# Editing an antibody Fv against a YolD-like protein

The target is a YolD-like protein from Secundilactobacillus.

Target sequence: MKNMLENAELTAIEAYQNNQVIEVDYQENAVTAKLTGLVNFVSDHDYFYLTRHGKVTQIHFQDVLNIDILHKKWWQLQLQTV

Starting Fv, numbered sequentially along each chain: VH: QVKLVESGGGVVQPGRSLRLSCEASGFTVSNSPMHWVRQAPGKGLEWVAVIFKFEGFKYYADSVKGRFTISRDNSKNTVFMQMDSLRAEDTAVYYCHREAPPGSPIKSYWGQGTLVTVSS VL: DIQMTQSPSTLSASVGDRVTITCRASQSVRKSLAWYQQKAGKAPKLLIYKASSLQSGVPSRFSGSGSETDFTLTISSLQPDDVATYYCQQDSSIRWTFGQGTKVEIK

Structure prediction before any mutation:
């Protein structure tokens, strides 16, 4: 759990600093959710904000099940979702 | 070193407008979520609004939605709140708040507050 | 919105007493709960975040516990400097909500 939390935080910070798109699997109440977007801000050891389609989602690191940096630019994803 | 200074409070009649300012130093306001939180005299804290990085991402409490507008001027390193159609229940001290980035020993930063009084 | 209910509203205790304040959320906030201290005429000061993590510079007599809907702030040995109003706050959503406050006084 601690290593997963630290890895998720480091991944989110890396993506934020490099404007990279991430894909996050996270627990939202009793349901697993998946979201792709850009990191807007990372809170120290607590949560981050993810933006997609004009919406900001707050995701807490303790709820992250998986996090991956996608090697796609944000505009490539927006073209795919037209 | 991080400092937030609110201003623009005062006494106004119901239905009038005020603009609050939160001038920041020690960081760039466009790089952090910035909030307004208010406290009515003798009452608890109430979250009012947030502005995120990129101008299009703003959220409001239901009690102020449609009347208040949060905004930012990066050239002045300042966050604003335009308060229109003020009501007596908007009477409060208004605090500016910054969420802390990674590595900060302090997780949340507050200004000293500015008092808004809405009365006849 | 998630409603936060604190108990008690006012608490009076002697220096050295163990003080316990409770906070209940109307739905689960997991561990996304903070505790703030506010002294008269001052801005709130963060004490505890993520239910149990102590903010840097906060005395170790403060501790937090709980998860989901039921949370507790404990002051192990009340000091005169701890006279203040205490608020819980959920940050499990972008739309923060605060408890109504608990005023702590010295007898």
């Amino acid at each position: 759990m601690k290593n997963m939390l630290e890895n998720a935080e480091l991944t989110a910070i890396e993506a934020y600093q490099n404007n990279q798109v991430i894909e996050v699997d996270y627990q939202e109440n009793a349901v697993t959710a998946k979201l792709t977007g850009l990191v807007n801000f990372v809170s120290d050891h607590d949560y981050f904000y993810l933006t997609r389609h004009g919406k900001v989602t707050q995701i807490h690191f303790q709820d992250v099940l998986n996090i991956d940096i996608l090697h796609k630019k944000w505009w490539q994803l927006q073209l795919q979702t037209v | 070193q991080v400092k937030l200074v609110e201003s623009g409070g005062g006494v106004v009649q119901p239905g009038r407008s005020l603009r609050l300012s939160c001038e920041a130093s020690g960081f760039t306001v466009s790089n952090s979520p910035m909030h307004w939180v208010r406290q009515a005299p003798g009452k608890g804290l109430e979250w009012v609004a947030v502005i995120f990085k990129f101008e299009g991402f703003k959220y409001y409490a239901d009690s102020v939605k449609g009347r208040f507008t949060i905004s930012r001027d990066n050239s002045k390193n300042t966050v604003f709140m335009q308060m229109d159609s003020l009501r007596a229940e908007d009477t409060a001290v208004y605090y500016c708040h910054r969420e802390a980035p990674p590595g900060s020993p302090i997780k949340s930063y507050w200004g000293q507050g500015t008092l808004v009084t809405v009365s006849s | 919105d998630i409603q936060m209910t604190q108990s008690p509203s006012t608490l009076s205790a002697s220096v050295g007493d163990r003080v316990t304040i409770t906070c209940r959320a109307s739905q689960s906030v997991r561990k996304s709960l903070a505790w703030y201290q506010q002294k008269a005429g001052k801005a709130p000061k963060l004490l505890i975040y993520k239910a149990s993590s102590l903010q840097s510079g906060v005395p170790s007599r403060f501790s937090g516990s709980g998860s989901e809907t039921d949370f507790t702030l404990t002051i192990s040995s009340l000091q005169p400097d701890d006279v203040a109003t205490y608020y819980c706050q959920q940050d499990s959503s972008i739309r923060w909500t605060f408890g109504q406050g608990t005023k702590v006084e010295i007898k």

All structures and binding effects described here are computed rather than measured.

## 1. Heavy F52Y

Heavy F52Y, in CDR-H2, is predicted to impair binding severely. The parent's phenylalanine rests against target N40, Y49 and V56, while the mutant cannot be placed reliably on the target. Tyrosine adds only a hydroxyl, so I suspect this largely nonpolar spot lacks room or a partner for it.

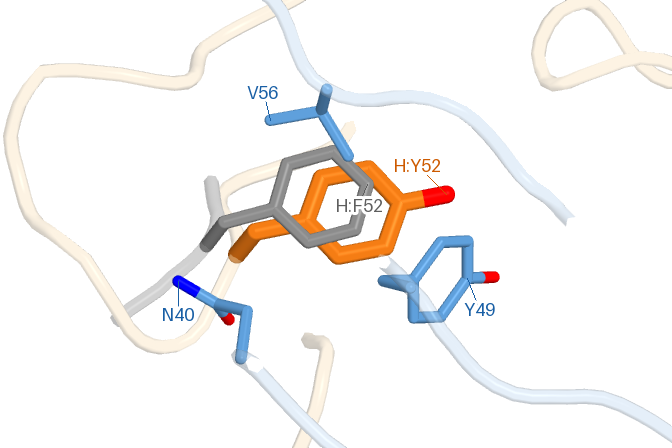
Heavy F52Y laid onto the parent's pose by target N40, Y49 and V56, with the old side chain gray, the new one orange and target residues blue. Dashes in these pictures mark polar contacts in a single prediction; the discussion ignores those that don't recur across predictions.

## 2. Heavy P33Q and heavy Y59W

With heavy P33Q and Y59W together, predicted binding is greatly reduced. In the parent, heavy P33 in CDR-H1 sits against the rings of target F41 and Y49. Heavy Y59 in CDR-H2 leans on target V56 and hydrogen-bonds to its backbone. The mutant has no dependable pose, and either the longer, polar glutamine or the bulkier tryptophan could be responsible.

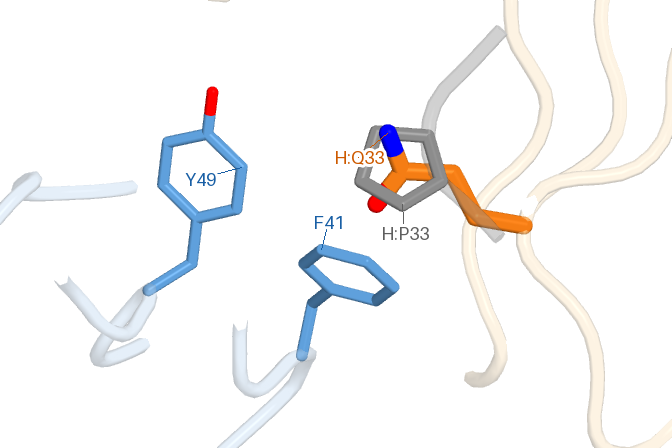
Heavy P33Q with target F41 and Y49.

## 3. Heavy P102S and light D91H

Heavy P102S with light D91H leaves predicted binding essentially unchanged. In CDR-H3, the serine keeps the proline's contact with target V42, loses target I13, and hydrogen-bonds to target D44 and the V42 backbone. In CDR-L3, histidine removes a negative charge near target D46 and adds a backbone hydrogen bond to target H60. Gains and losses may cancel, and the parent stays.

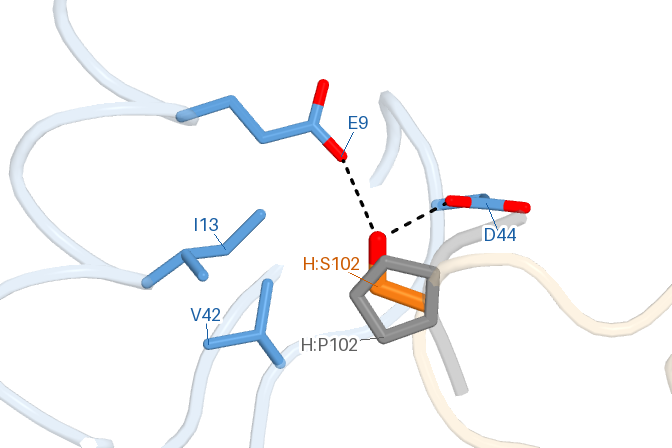
Heavy P102S with target E9, I13, V42 and D44.

## 4. Heavy K53G and light R30Y

The pairing of heavy K53G and light R30Y has little predicted effect, and neither is kept. Heavy 53 bonds to target N40 through its backbone, which glycine can still do. Light 30, in CDR-L1, trades a salt bridge with target D63 for contact with target Q62. Neither positive charge looks essential here, though the edits could offset each other.

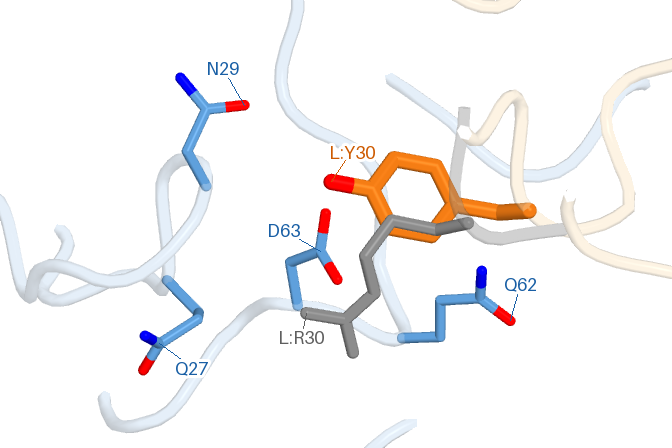
Light R30Y with target Q27, N29, Q62 and D63.

## 5. Heavy S32F

Heavy S32F is predicted to boost binding, and this mutant becomes the parent. The CDR-H1 serine only grazes target F41, whereas phenylalanine settles against it, plausibly burying more of that aromatic ring. Elsewhere, heavy P102 picks up target S43 and light K50 forms a salt bridge with target D46, so small shifts across the interface may contribute.

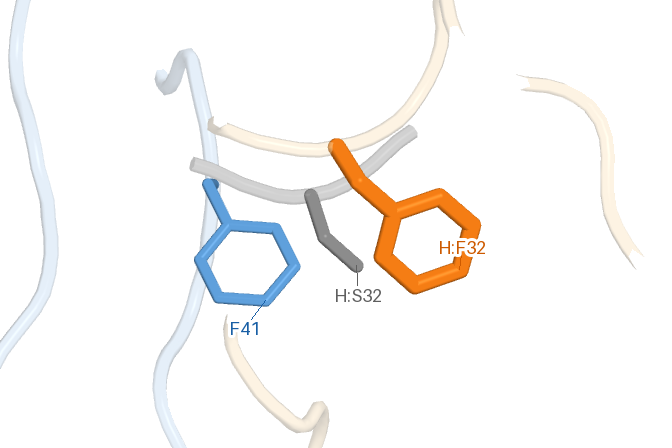
Heavy S32F with target F41.

## 6. Heavy N31E and heavy P101L

The predicted effect of heavy N31E with P101L is negative. Heavy 31 retains its backbone hydrogen bond to target Y16, heavy 101 still lies against target F41, and heavy P102 even gains contact with target D44. These contacts do not account for the loss, and I cannot assign it to either edit.

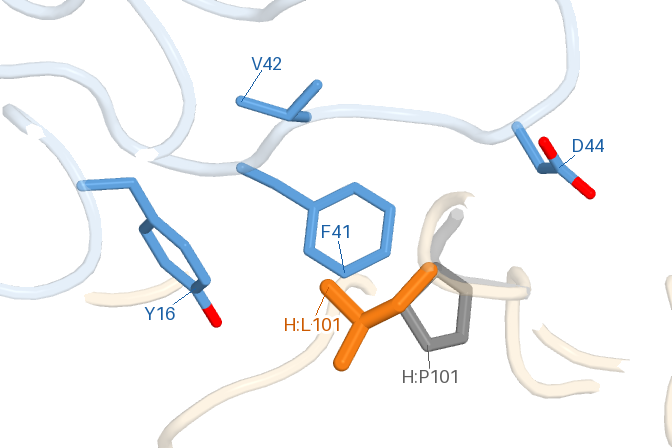
Heavy P101L with target Y16, F41, V42 and D44.

## 7. Heavy Y59H and heavy G103V

Combining heavy Y59H and G103V is predicted to diminish binding sharply. No credible pose emerges. Histidine is probably too short to reproduce the tyrosine's hydrogen bond to the target V56 backbone. Heavy G103 only brushes target D44, but a branched valine could strain CDR-H3. Both failed replacements of heavy Y59 come with a second edit, so its importance remains an inference.

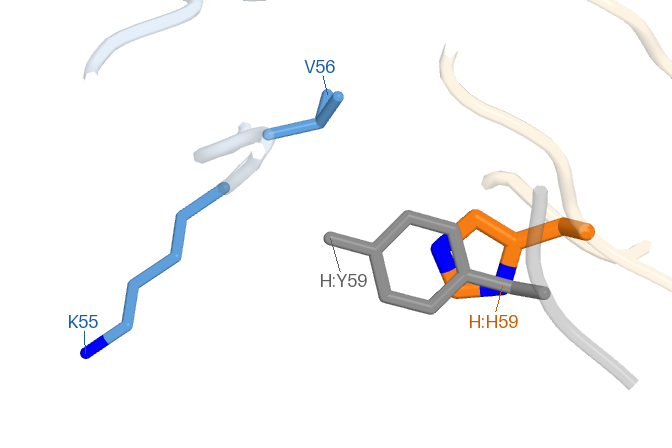
Heavy Y59H with target K55 and V56.

## 8. Heavy K53Y

On its own, heavy K53Y has a strongly negative predicted effect. The backbone hydrogen bond to target N40 survives, so the contacts offer no explanation. Since glycine was tolerated here in mutant 4, the trouble may be accommodating a ring more than losing a charge.

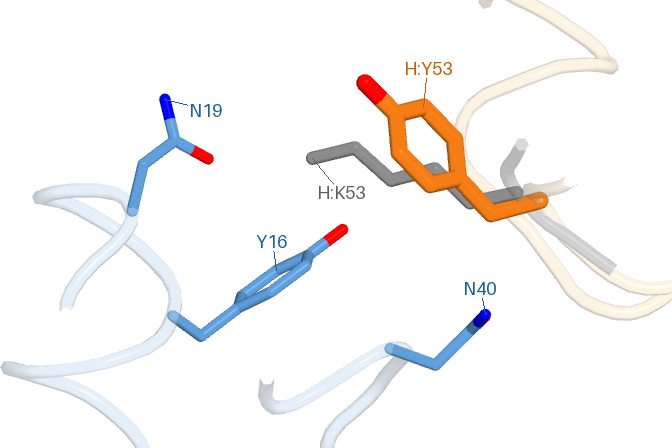
Heavy K53Y with target Y16, N19 and N40.

## 9. Heavy F52M and light R30L

Predicted binding is much reduced by heavy F52M with light R30L. The mutant has no trustworthy pose. Flexible methionine replaces the flat ring against target N40, Y49 and V56, and leucine cannot make the arginine's salt bridge to target D63. Mutants 1 and 4 incline me to suspect heavy 52, but this pair does not isolate it.

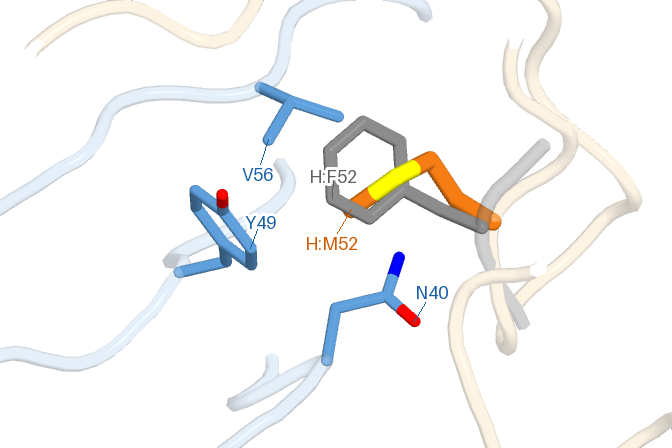
Heavy F52M with target N40, Y49 and V56.

## 10. Heavy F57Y and light D91E

When heavy F57Y joins light D91E, predicted binding is improved, and both are carried forward. The CDR-H2 tyrosine still covers target T51, G54, K55 and V56 and adds a hydrogen bond to the G54 backbone, giving the new polar group a possible partner. The glutamate keeps the aspartate's hydrogen bonds to target H45 and Q58, while its packing shifts from target Y47 to H45. Either edit, or both, could supply the gain.

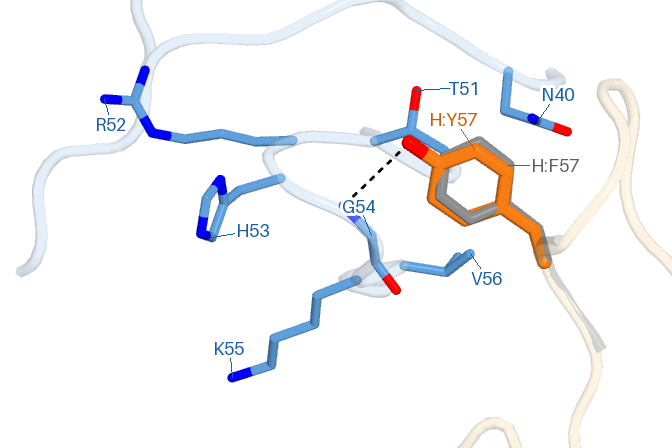
Heavy F57Y with target T51, G54, K55, V56 and their neighbors.

## 11. Heavy P101N and light S93T

Heavy P101N plus light S93T is predicted to improve binding, and both enter the parent. Asparagine lies against target F41 just as proline does. Light 93, in CDR-L3, goes from a backbone hydrogen bond with target Q58 to a glancing touch. Nothing here explains the benefit. A change in loop conformation is possible, but neither edit can be credited alone.

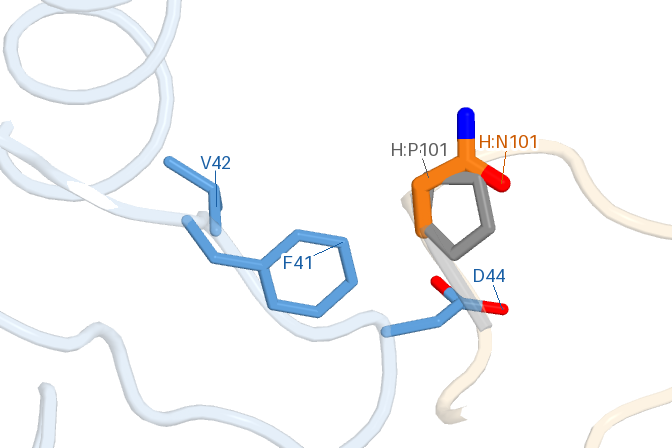
Heavy P101N with target F41, V42 and D44.

## 12. Heavy F52Y

Made in the current parent, heavy F52Y again greatly reduces predicted binding. This time there is a pose, with tyrosine contacting target Y49 and V56 as phenylalanine does. Light T93 gains a backbone hydrogen bond to target Q58, but light R30 loses its hold on target H60 and its packing against D63. The hydroxyl may nudge the whole Fv out of its preferred seat.

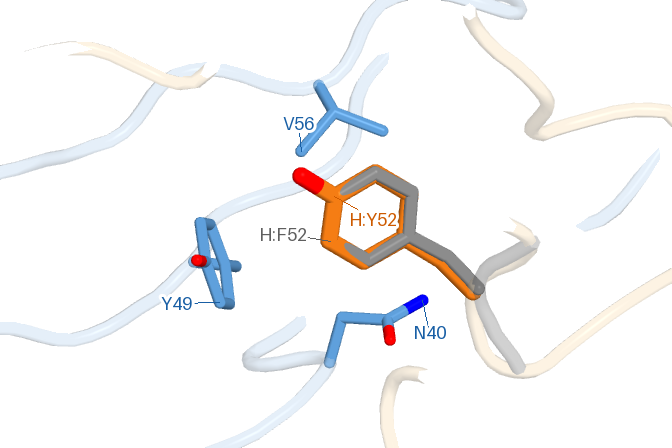
Heavy F52Y with target N40, Y49 and V56.

## 13. Heavy K107M and light R30F

Heavy K107M and light R30F together are predicted to impair binding badly. The CDR-H3 lysine forms a salt bridge with target D44 and a backbone hydrogen bond to target H45, while methionine makes no lasting contact. Light F30 only skims target Q62, giving up the arginine's bonds to target H60 and D63.

The bonds from heavy A100 to target D44 and from light K50 to target D46 also go, and a few new contacts elsewhere evidently do not compensate. Losing two positive charges opposite acidic residues is a plausible cause. Tyrosine was tolerated at light 30 in an earlier parent, which points tentatively to heavy K107.

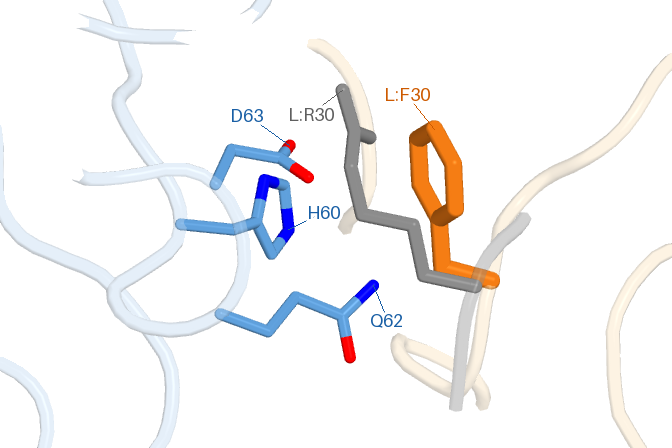
Light R30F with target H60, Q62 and D63.

## 14. Heavy F32L

Heavy F32L is predicted to diminish binding. Leucine still reaches target F41. Heavy F52 and K53 gain contacts with target N40 and N19 respectively, while light R30 packs less against target D63. With phenylalanine outperforming both serine and leucine, the likely advantage is a broad aromatic surface against target F41.

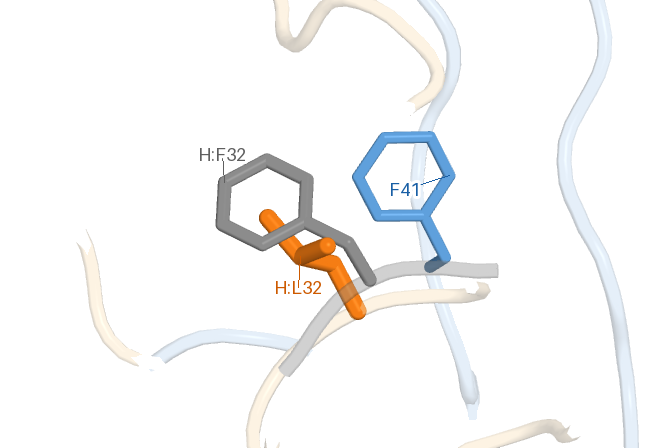
Heavy F32L with target F41.

## 15. Heavy G103S

After heavy G103S, predicted binding is about the same, so the parent stands. Glycine hardly reaches target D44, and serine finds no stable partner. Contacts from other heavy residues to target Y16, S43 and H45 drop away at little apparent cost. This position seems peripheral enough to accept a small side chain.

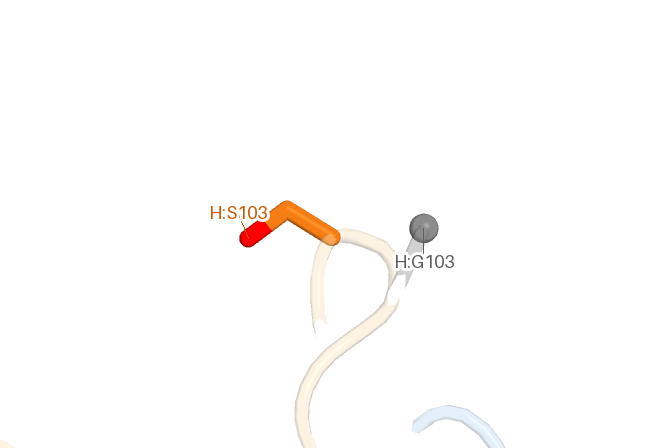
Heavy G103S, with no target residue near enough to draw.

## 16. Heavy P102T

For heavy P102T, the predicted effect is large and negative. Proline nestles against target I13, V42 and S43, whereas threonine contacts target D44 and makes a backbone hydrogen bond with V42. The light chain gains some hydrogen bonds, but heavy A100 and K107 lose their backbone bonds to target D44 and H45.

Serine made a similar trade in mutant 3 without a net penalty, albeit alongside another edit and in an earlier parent. Threonine's branching may therefore disturb the loop more than the loss of proline itself does.

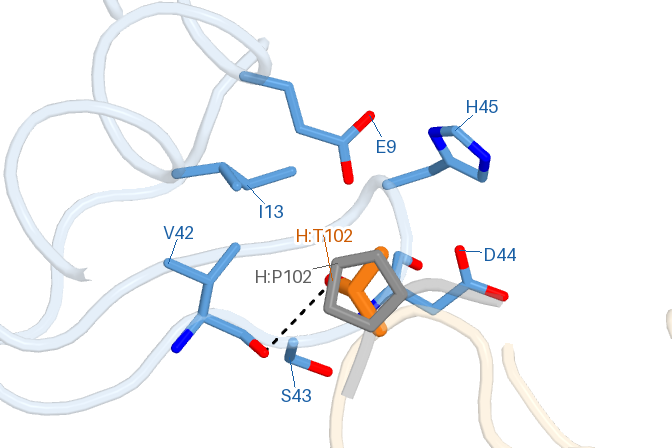
Heavy P102T with target E9, I13, V42, S43, D44 and H45.

## What this target wants

The best design is mutant 11, whose predicted binding is greatly improved over the start, with a confidently modelled interface. It carries heavy S32F, F57Y and P101N, and light D91E and S93T.

Final sequence: VH: QVKLVESGGGVVQPGRSLRLSCEASGFTVSNFPMHWVRQAPGKGLEWVAVIFKFEGYKYYADSVKGRFTISRDNSKNTVFMQMDSLRAEDTAVYYCHREANPGSPIKSYWGQGTLVTVSS VL: DIQMTQSPSTLSASVGDRVTITCRASQSVRKSLAWYQQKAGKAPKLLIYKASSLQSGVPSRFSGSGSETDFTLTISSLQPDDVATYYCQQESTIRWTFGQGTKVEIK

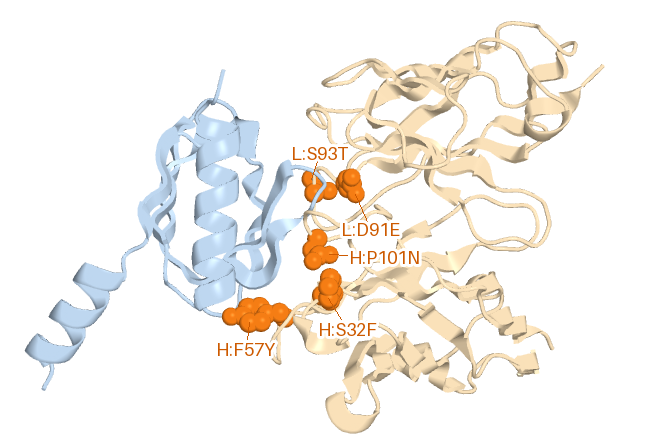
The final complex, with the target pale blue, the Fv pale orange and side chains that differ from the start as orange spheres.

The predictions favor covering target F41, Y49 and V56 with rings. The clearest preferences are phenylalanine at heavy 32 and heavy 52. Heavy P33, Y57 and Y59 complete that surface, and heavy E99, never varied, hydrogen-bonds to target Y47 and Y49. Heavy Y57 and N101 and light E91 and T93 are supported only as parts of pairs, and the bond from heavy Y57 to target G54 does not persist in the final model.

Around this core, the models favor positive charges facing the target's acids: heavy K107 at D44, light K50 at D46 and, less certainly, light R30 at D63. Proline at heavy 102 suits the patch by target I13 and V42, and heavy 103 accepts glycine or serine.

The predictions argue against tyrosine at heavy 52 or 53, threonine at heavy 102, anything tried smaller than phenylalanine at heavy 32, and removing the charges of heavy K107 and light R30 together.